# A Nanobody Against the Helix and Strands of a TonB Domain Protein

A glutamate stands out from a strand of the target, a TonB C-terminal domain-containing protein from Bacteriovoracales. The starting nanobody meets its charge with arginines and pairs with its backbone, while also resting against a neighbouring helix.

Target sequence: MKVLALLLLVSCSTFEKRDQARDLQSQMLRALNEKSPEFANCAKEHNLFKELGNDRVRVVLDLDINSKGQVEKFKIDNQQYPRKFVDCMFSVADLIIFPKLEKDQVVELTQPFIFSK

Starting nanobody: DVQLVESGGGLVQPGGSLRLSCAASGRTSSLKLYGWFRQAPGKEREFVVAISWRGTTNDAVSLEGRFTISRDNAKNTVYLQINSLRPEDTAVYYCASSLLYLRGSDSNEEDYLYWGQGTLVTVSS

All structures and outcomes here come from computational prediction of the interface, not from measurement. Residues are numbered sequentially along each chain, without an antibody scheme.

The glutamate is target E108, which forms an acidic patch with D62 and D64 opposite binder R54 and R103. The helix presents target residues from K17 to L29. Each round is compared with the baseline, the best design so far, and its replacements are kept only if it ranks higher.

## The strand face and its flanks

Round 1 makes Y101E/Y114L in the binder's CDR3. Y101 lies against target E108 and pairs with its backbone, while Y114 touches target R18 and hydrogen-bonds to R22. The design ranks far lower, and no reliable pose emerges. A new carboxylate beside E108 may be repelled, but its effect cannot be separated from the loss of Y114.

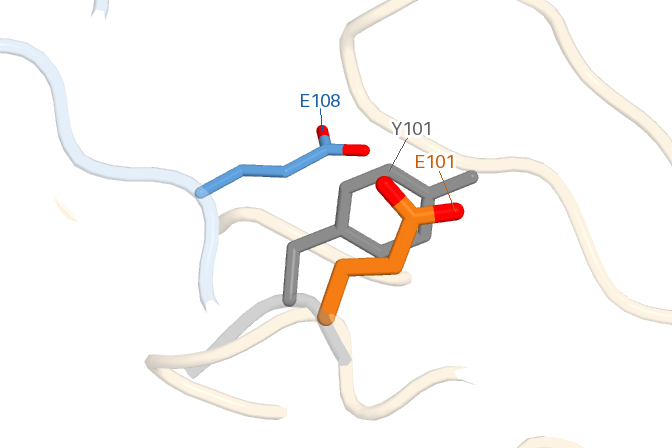
Y101E beside target E108, with the old side chain gray, the new one orange and target residues blue, as in all close-ups. Here and below, any dashes link polar atoms that lie close in one sampled model; the discussion ignores those that don't recur across predictions.

Round 2 brings S29F/K32Y to CDR1, where S29 has no steady partner and K32 only grazes target Q25. The pair is predicted to strengthen binding and enters the baseline. F29 rests on target R22 and Q25, while Y32 lies against L109 and T110 and hydrogen-bonds to the T110 backbone. Both rings plausibly bury more surface, and either could be responsible.

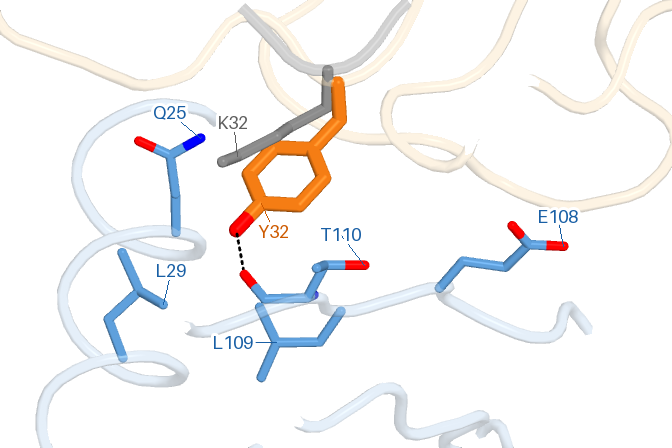
K32Y among target Q25, L29, E108, L109 and T110.

Round 3 tests W53R, replacing a CDR2 tryptophan that leans on target T110. The result is a far poorer predicted binder that cannot be placed with confidence. Despite the acidic patch nearby, this position seems to need a broad ring more than another positive charge.

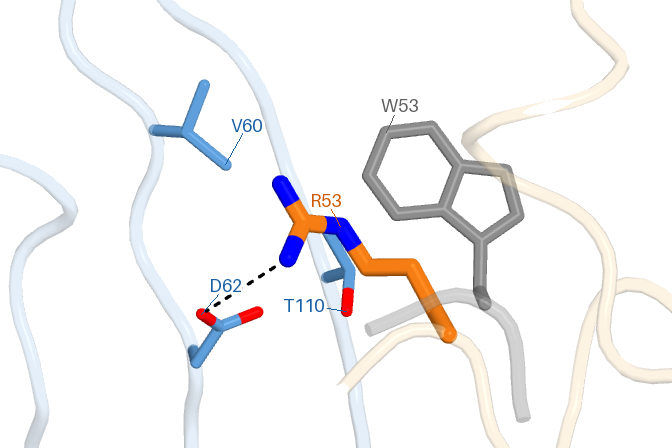
W53R near target V60, D62 and T110.

## CDR3 along the helix and strand edge

Round 4 introduces D111W at a binder position with no lasting target contact. It ranks far higher and becomes the baseline. W111 covers target A21, L24 and Q25, and its backbone hydrogen-bonds to Q25. The indole probably shields a largely nonpolar stretch of helix that suits aspartate poorly.

The pose also shifts. Binder Y32 gains hydrogen bonds to target D62 and E108, and binder L99 reaches target L29. In exchange, binder D1 gives up its salt bridges to target R18 and R22, and binder F29 leaves R22.

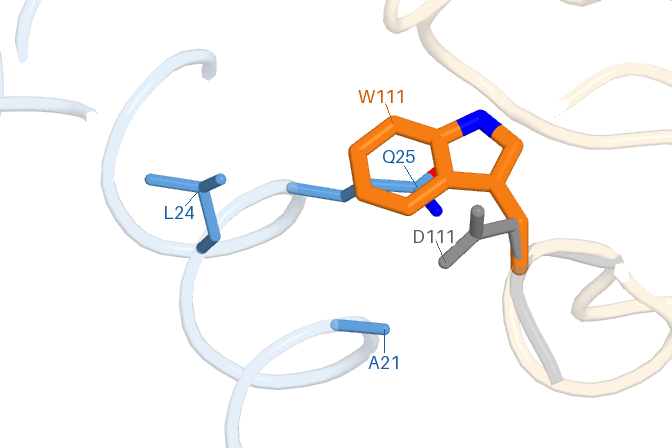
D111W against target A21, L24 and Q25, with the old binder overlaid on the new pose.

In round 5, S98N lengthens a binder serine that just brushes target Q25. Predicted binding weakens. N98 hydrogen-bonds to Q25, but the backbone of neighbouring L99 stops doing so, and binder Y32 loses target D62 and L109. The new bond appears to come at the expense of existing ones.

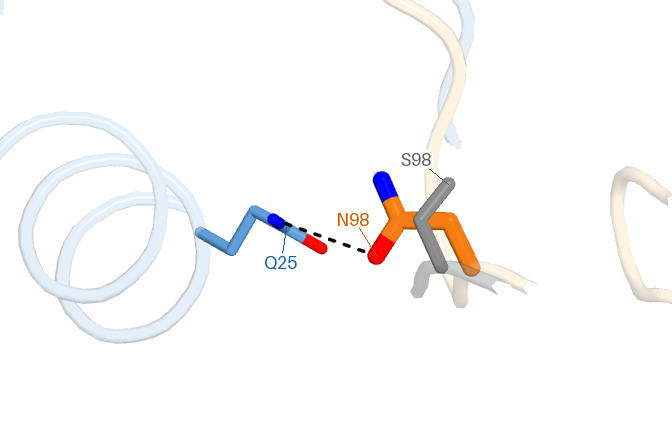
S98N next to target Q25.

Round 6 makes L102V, shortening a binder leucine that sits on target Q105 and V107. The ranking is essentially unchanged. V102 keeps only Q105, and binder Y32 and L100 shed some contacts, so leucine's full reach seems dispensable here.

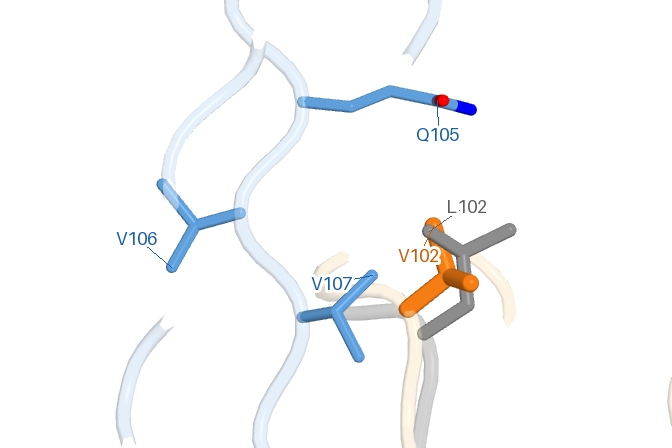
L102V beside target Q105, V106 and V107.

Round 7 combines F29Y/L113I. Binder F29 now touches target P112, and L113 rests on target R22 and Q25. The design is predicted to bind about as well as the baseline. Y29 stays on P112 and I113 retains R22, suggesting that these conservative replacements preserve enough of the packing.

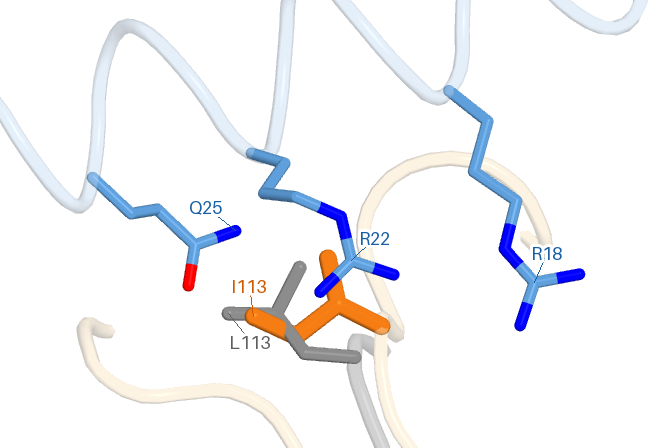
L113I near target R18, R22 and Q25.

Round 8, S98F/W111Y, changes the serine at the fringe of target Q25 and the tryptophan covering A21, L24 and Q25. It ranks far lower. In a shifted pose, F98 reaches A21, Y111 finds no steady partner, and binder Y32 loses target D62 and E108. Lost helix coverage and crowding at position 98 are both plausible causes.

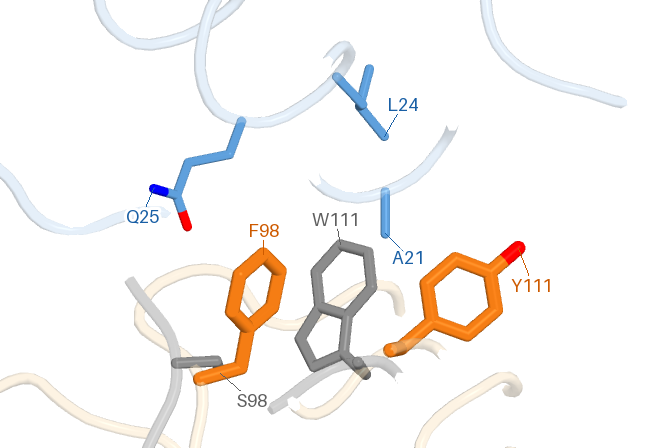
S98F/W111Y facing target A21, L24 and Q25.

## Where CDR1 and CDR3 span the site

Round 9 makes Y32M/L102N. Binder Y32 hydrogen-bonds to target D62 and E108 and lies along E108, L109 and T110, while L102 touches target Q105 and V107. The variant is predicted to bind worse. M32 touches only T110, whereas N102 keeps its partners and adds a hydrogen bond to Q105. Lost polar contacts at position 32 are a likely cause, though neither replacement is tested alone.

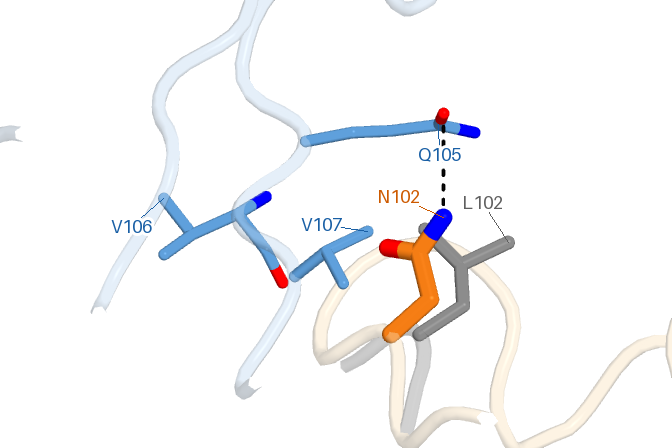
L102N alongside target Q105, V106 and V107.

Round 10 tests L100Q/E110I. Binder L100 nestles between the target's helix (Q25, M28, L29) and strand (V107, L109), and E110 leans on target K17. This is a poorer predicted binder. Q100 hydrogen-bonds to the Q25 backbone but loses L29, while I110 touches K17 and R18. Burying an amide among nonpolar side chains may be costly, although I110 could contribute.

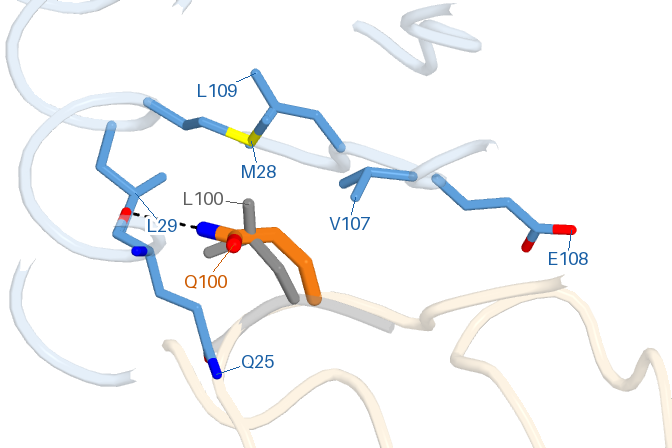
L100Q amid target Q25, M28, L29, V107 and L109.

In round 11, L113H replaces the binder leucine lying on target R22 and Q25. The design ranks lower. H113 keeps only R22, and the backbones of binder L99 and L100 lose their bonds to Q25. Isoleucine also kept only R22 without an evident penalty, so histidine's polarity or shape may be what unsettles the loop.

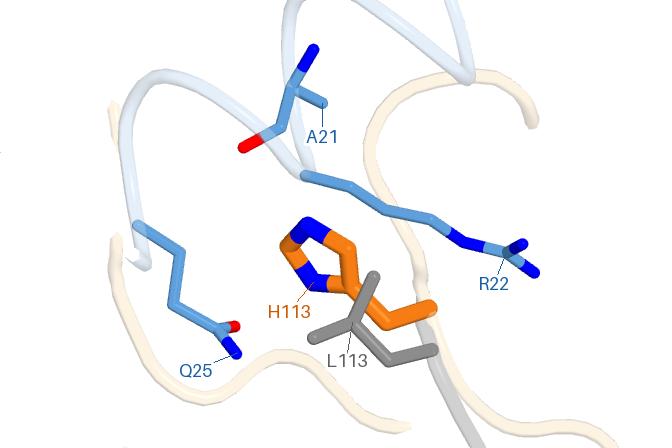
L113H beside target A21, R22 and Q25.

Round 12 pairs Y32H/R103S. Y32 bonds to target D62 and E108, while R103 forms salt bridges with target D64 and E108 and pairs with the V106 backbone. The replacements are predicted to weaken binding. H32 hydrogen-bonds to E108 and T110, and S103 preserves the backbone pairing but not the salt bridges. Removing a positive charge from the acidic patch probably hurts, though histidine's share is unknown.

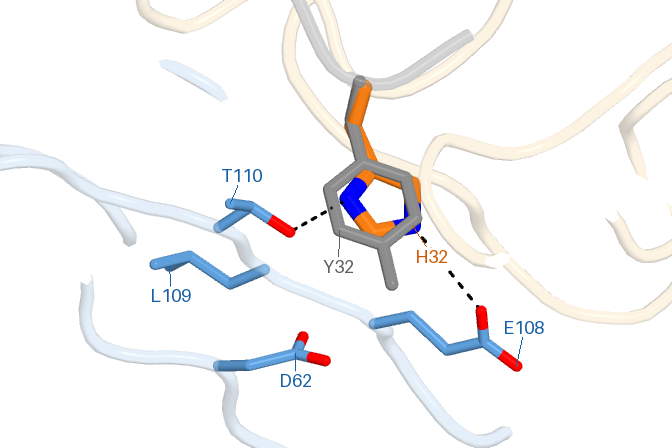
Y32H opposite target D62, E108, L109 and T110.

Round 13, Y32V/L102T, alters the same tyrosine and the leucine on target Q105 and V107. It ranks far lower. V32 reaches only target T110, and although T102 keeps its partners, binder L100 loses target L29, L109 and its backbone bond to Q25. These short, branched side chains may together loosen the fit of both loops.

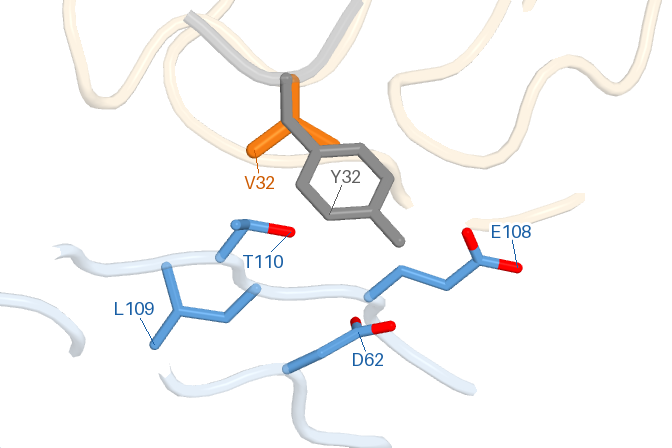
Y32V with target D62, E108, L109 and T110.

Round 14 makes Y32N alone, again replacing the ring that lies along the target strand and bonds to D62 and E108. It is a better predicted binder and becomes the baseline. N32 touches target L109 and T110 and hydrogen-bonds to both the backbone and side chain of T110. Binder W53 gains target P112 and binder R54 bonds to the target L63 backbone, though L100 loses target L29. A compact amide seems to match T110 well and may let CDR2 settle closer.

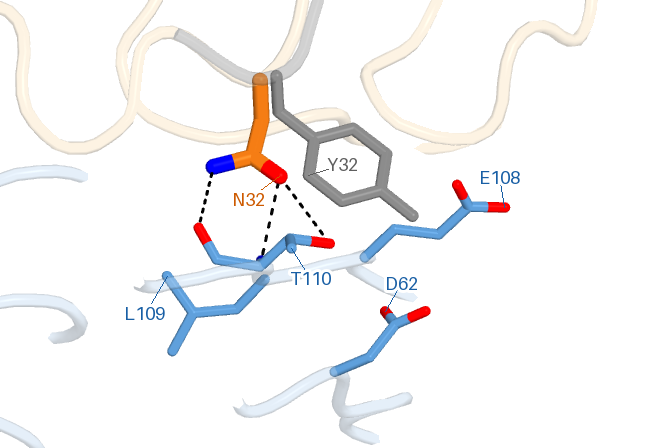
Y32N near target D62, E108, L109 and T110.

## The margins of the interface

Round 15 tries S52Y, enlarging a CDR2 serine that scarcely meets target E108. The design is predicted to bind worse. Y52 still hardly reaches E108, and binder W53 adds target V60. These contacts do not explain the decline.

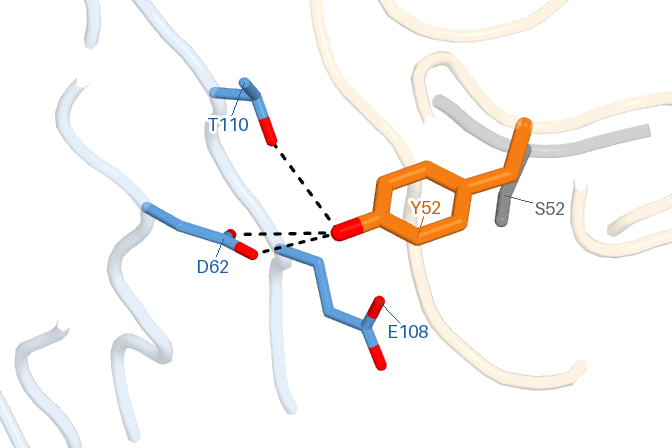
S52Y near target D62, E108 and T110.

In round 16, E110G removes the binder side chain resting on target K17. The ranking holds about level, and the baseline stays. G110 only skims target K17, R18 and A21, which suggests that the glutamate contributes little.

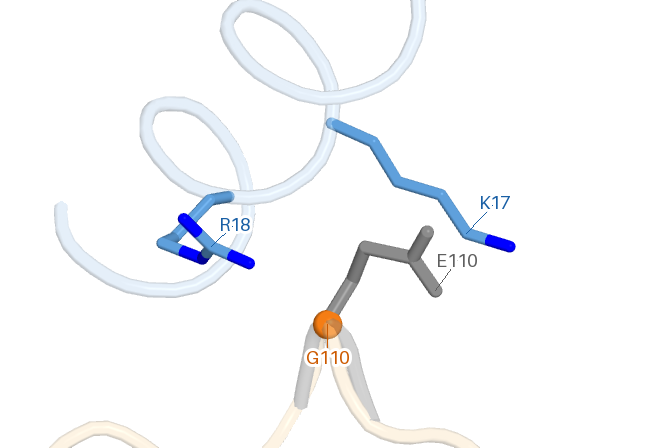
E110G beside target K17 and R18.

Round 17 combines S30T/S98G. Binder S30 hydrogen-bonds to the target T110 backbone and touches Q111, while S98 grazes target Q25. The pair ranks lower. T30 trades those strand contacts for target L29, G98 remains marginal, and framework R45 of the binder comes near the like-charged target R18. The lost bond, a more flexible CDR3 or repulsion could each play a part.

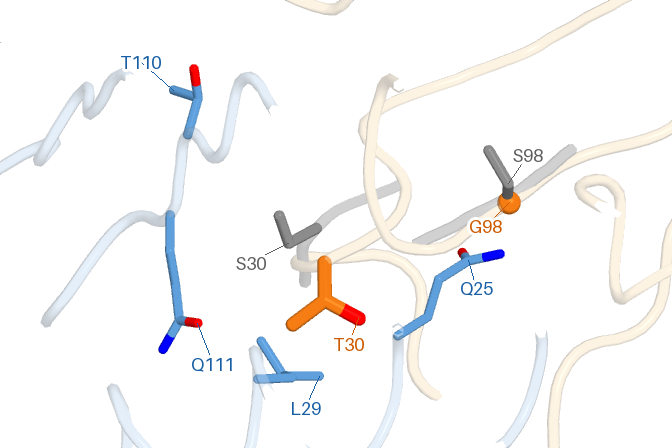
S30T/S98G with target Q25, L29, T110 and Q111.

Round 18 makes S98D at the same serine bordering target Q25. Predicted binding weakens sharply. D98 hydrogen-bonds to Q25, but the backbones of binder L99 and L100 both let go of it, despite gains elsewhere on the helix. As with asparagine, the side chain appears to compete with its own loop for Q25, and partly burying a charge may add to the cost.

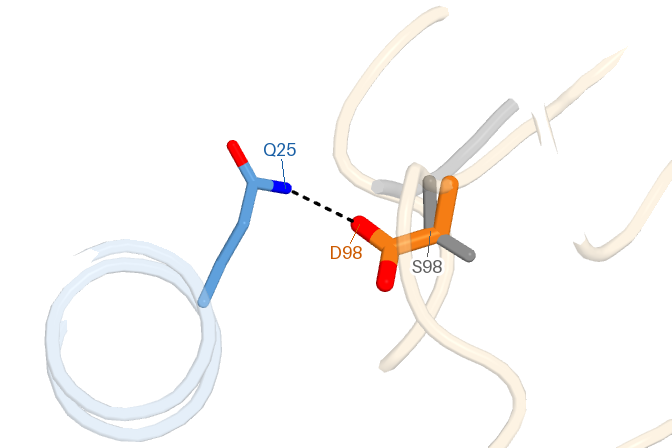
S98D next to target Q25.

## The interface as a whole

The best design overall is that of round 14. It carries S29F/K32N/D111W and ranks far higher than the start, with a confidently predicted interface.

Final nanobody: DVQLVESGGGLVQPGGSLRLSCAASGRTFSLNLYGWFRQAPGKEREFVVAISWRGTTNDAVSLEGRFTISRDNAKNTVYLQINSLRPEDTAVYYCASSLLYLRGSDSNEEWYLYWGQGTLVTVSS

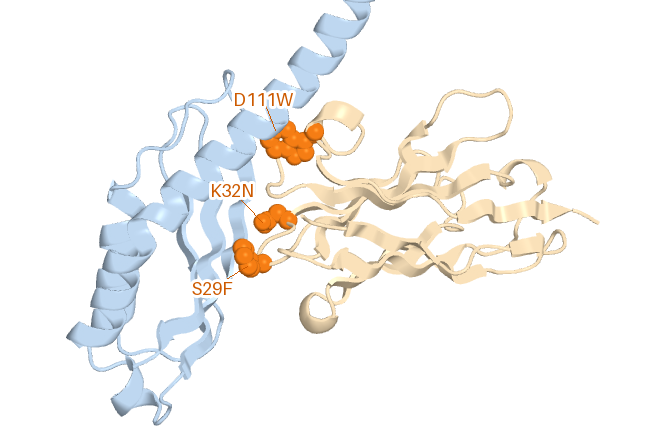
The final complex, with the target pale blue, the binder pale orange and side chains that differ from the start as orange spheres.

On the helix, the predictions favor nonpolar cover: tryptophan at binder position 111 over target A21, L24 and Q25, leucine at 100 between helix and strand, and an aliphatic residue at 113. Target Q25 is best left to bond with the CDR3 backbone, with serine at 98 in preference to a longer polar side chain.

On the strands, they favor asparagine at binder position 32 and tryptophan at 53 around target T110, and probably serine at 30. Arginines at 54 and 103 meet the acidic patch and Y101 pairs with target E108, although none of these is tested alone. Binder positions 29 and 102 tolerate conservative change, and 110 can lose its side chain. The predictions argue against arginine at 53, tyrosine at 52 and, less certainly, an acid at 101 or a polar residue at 100.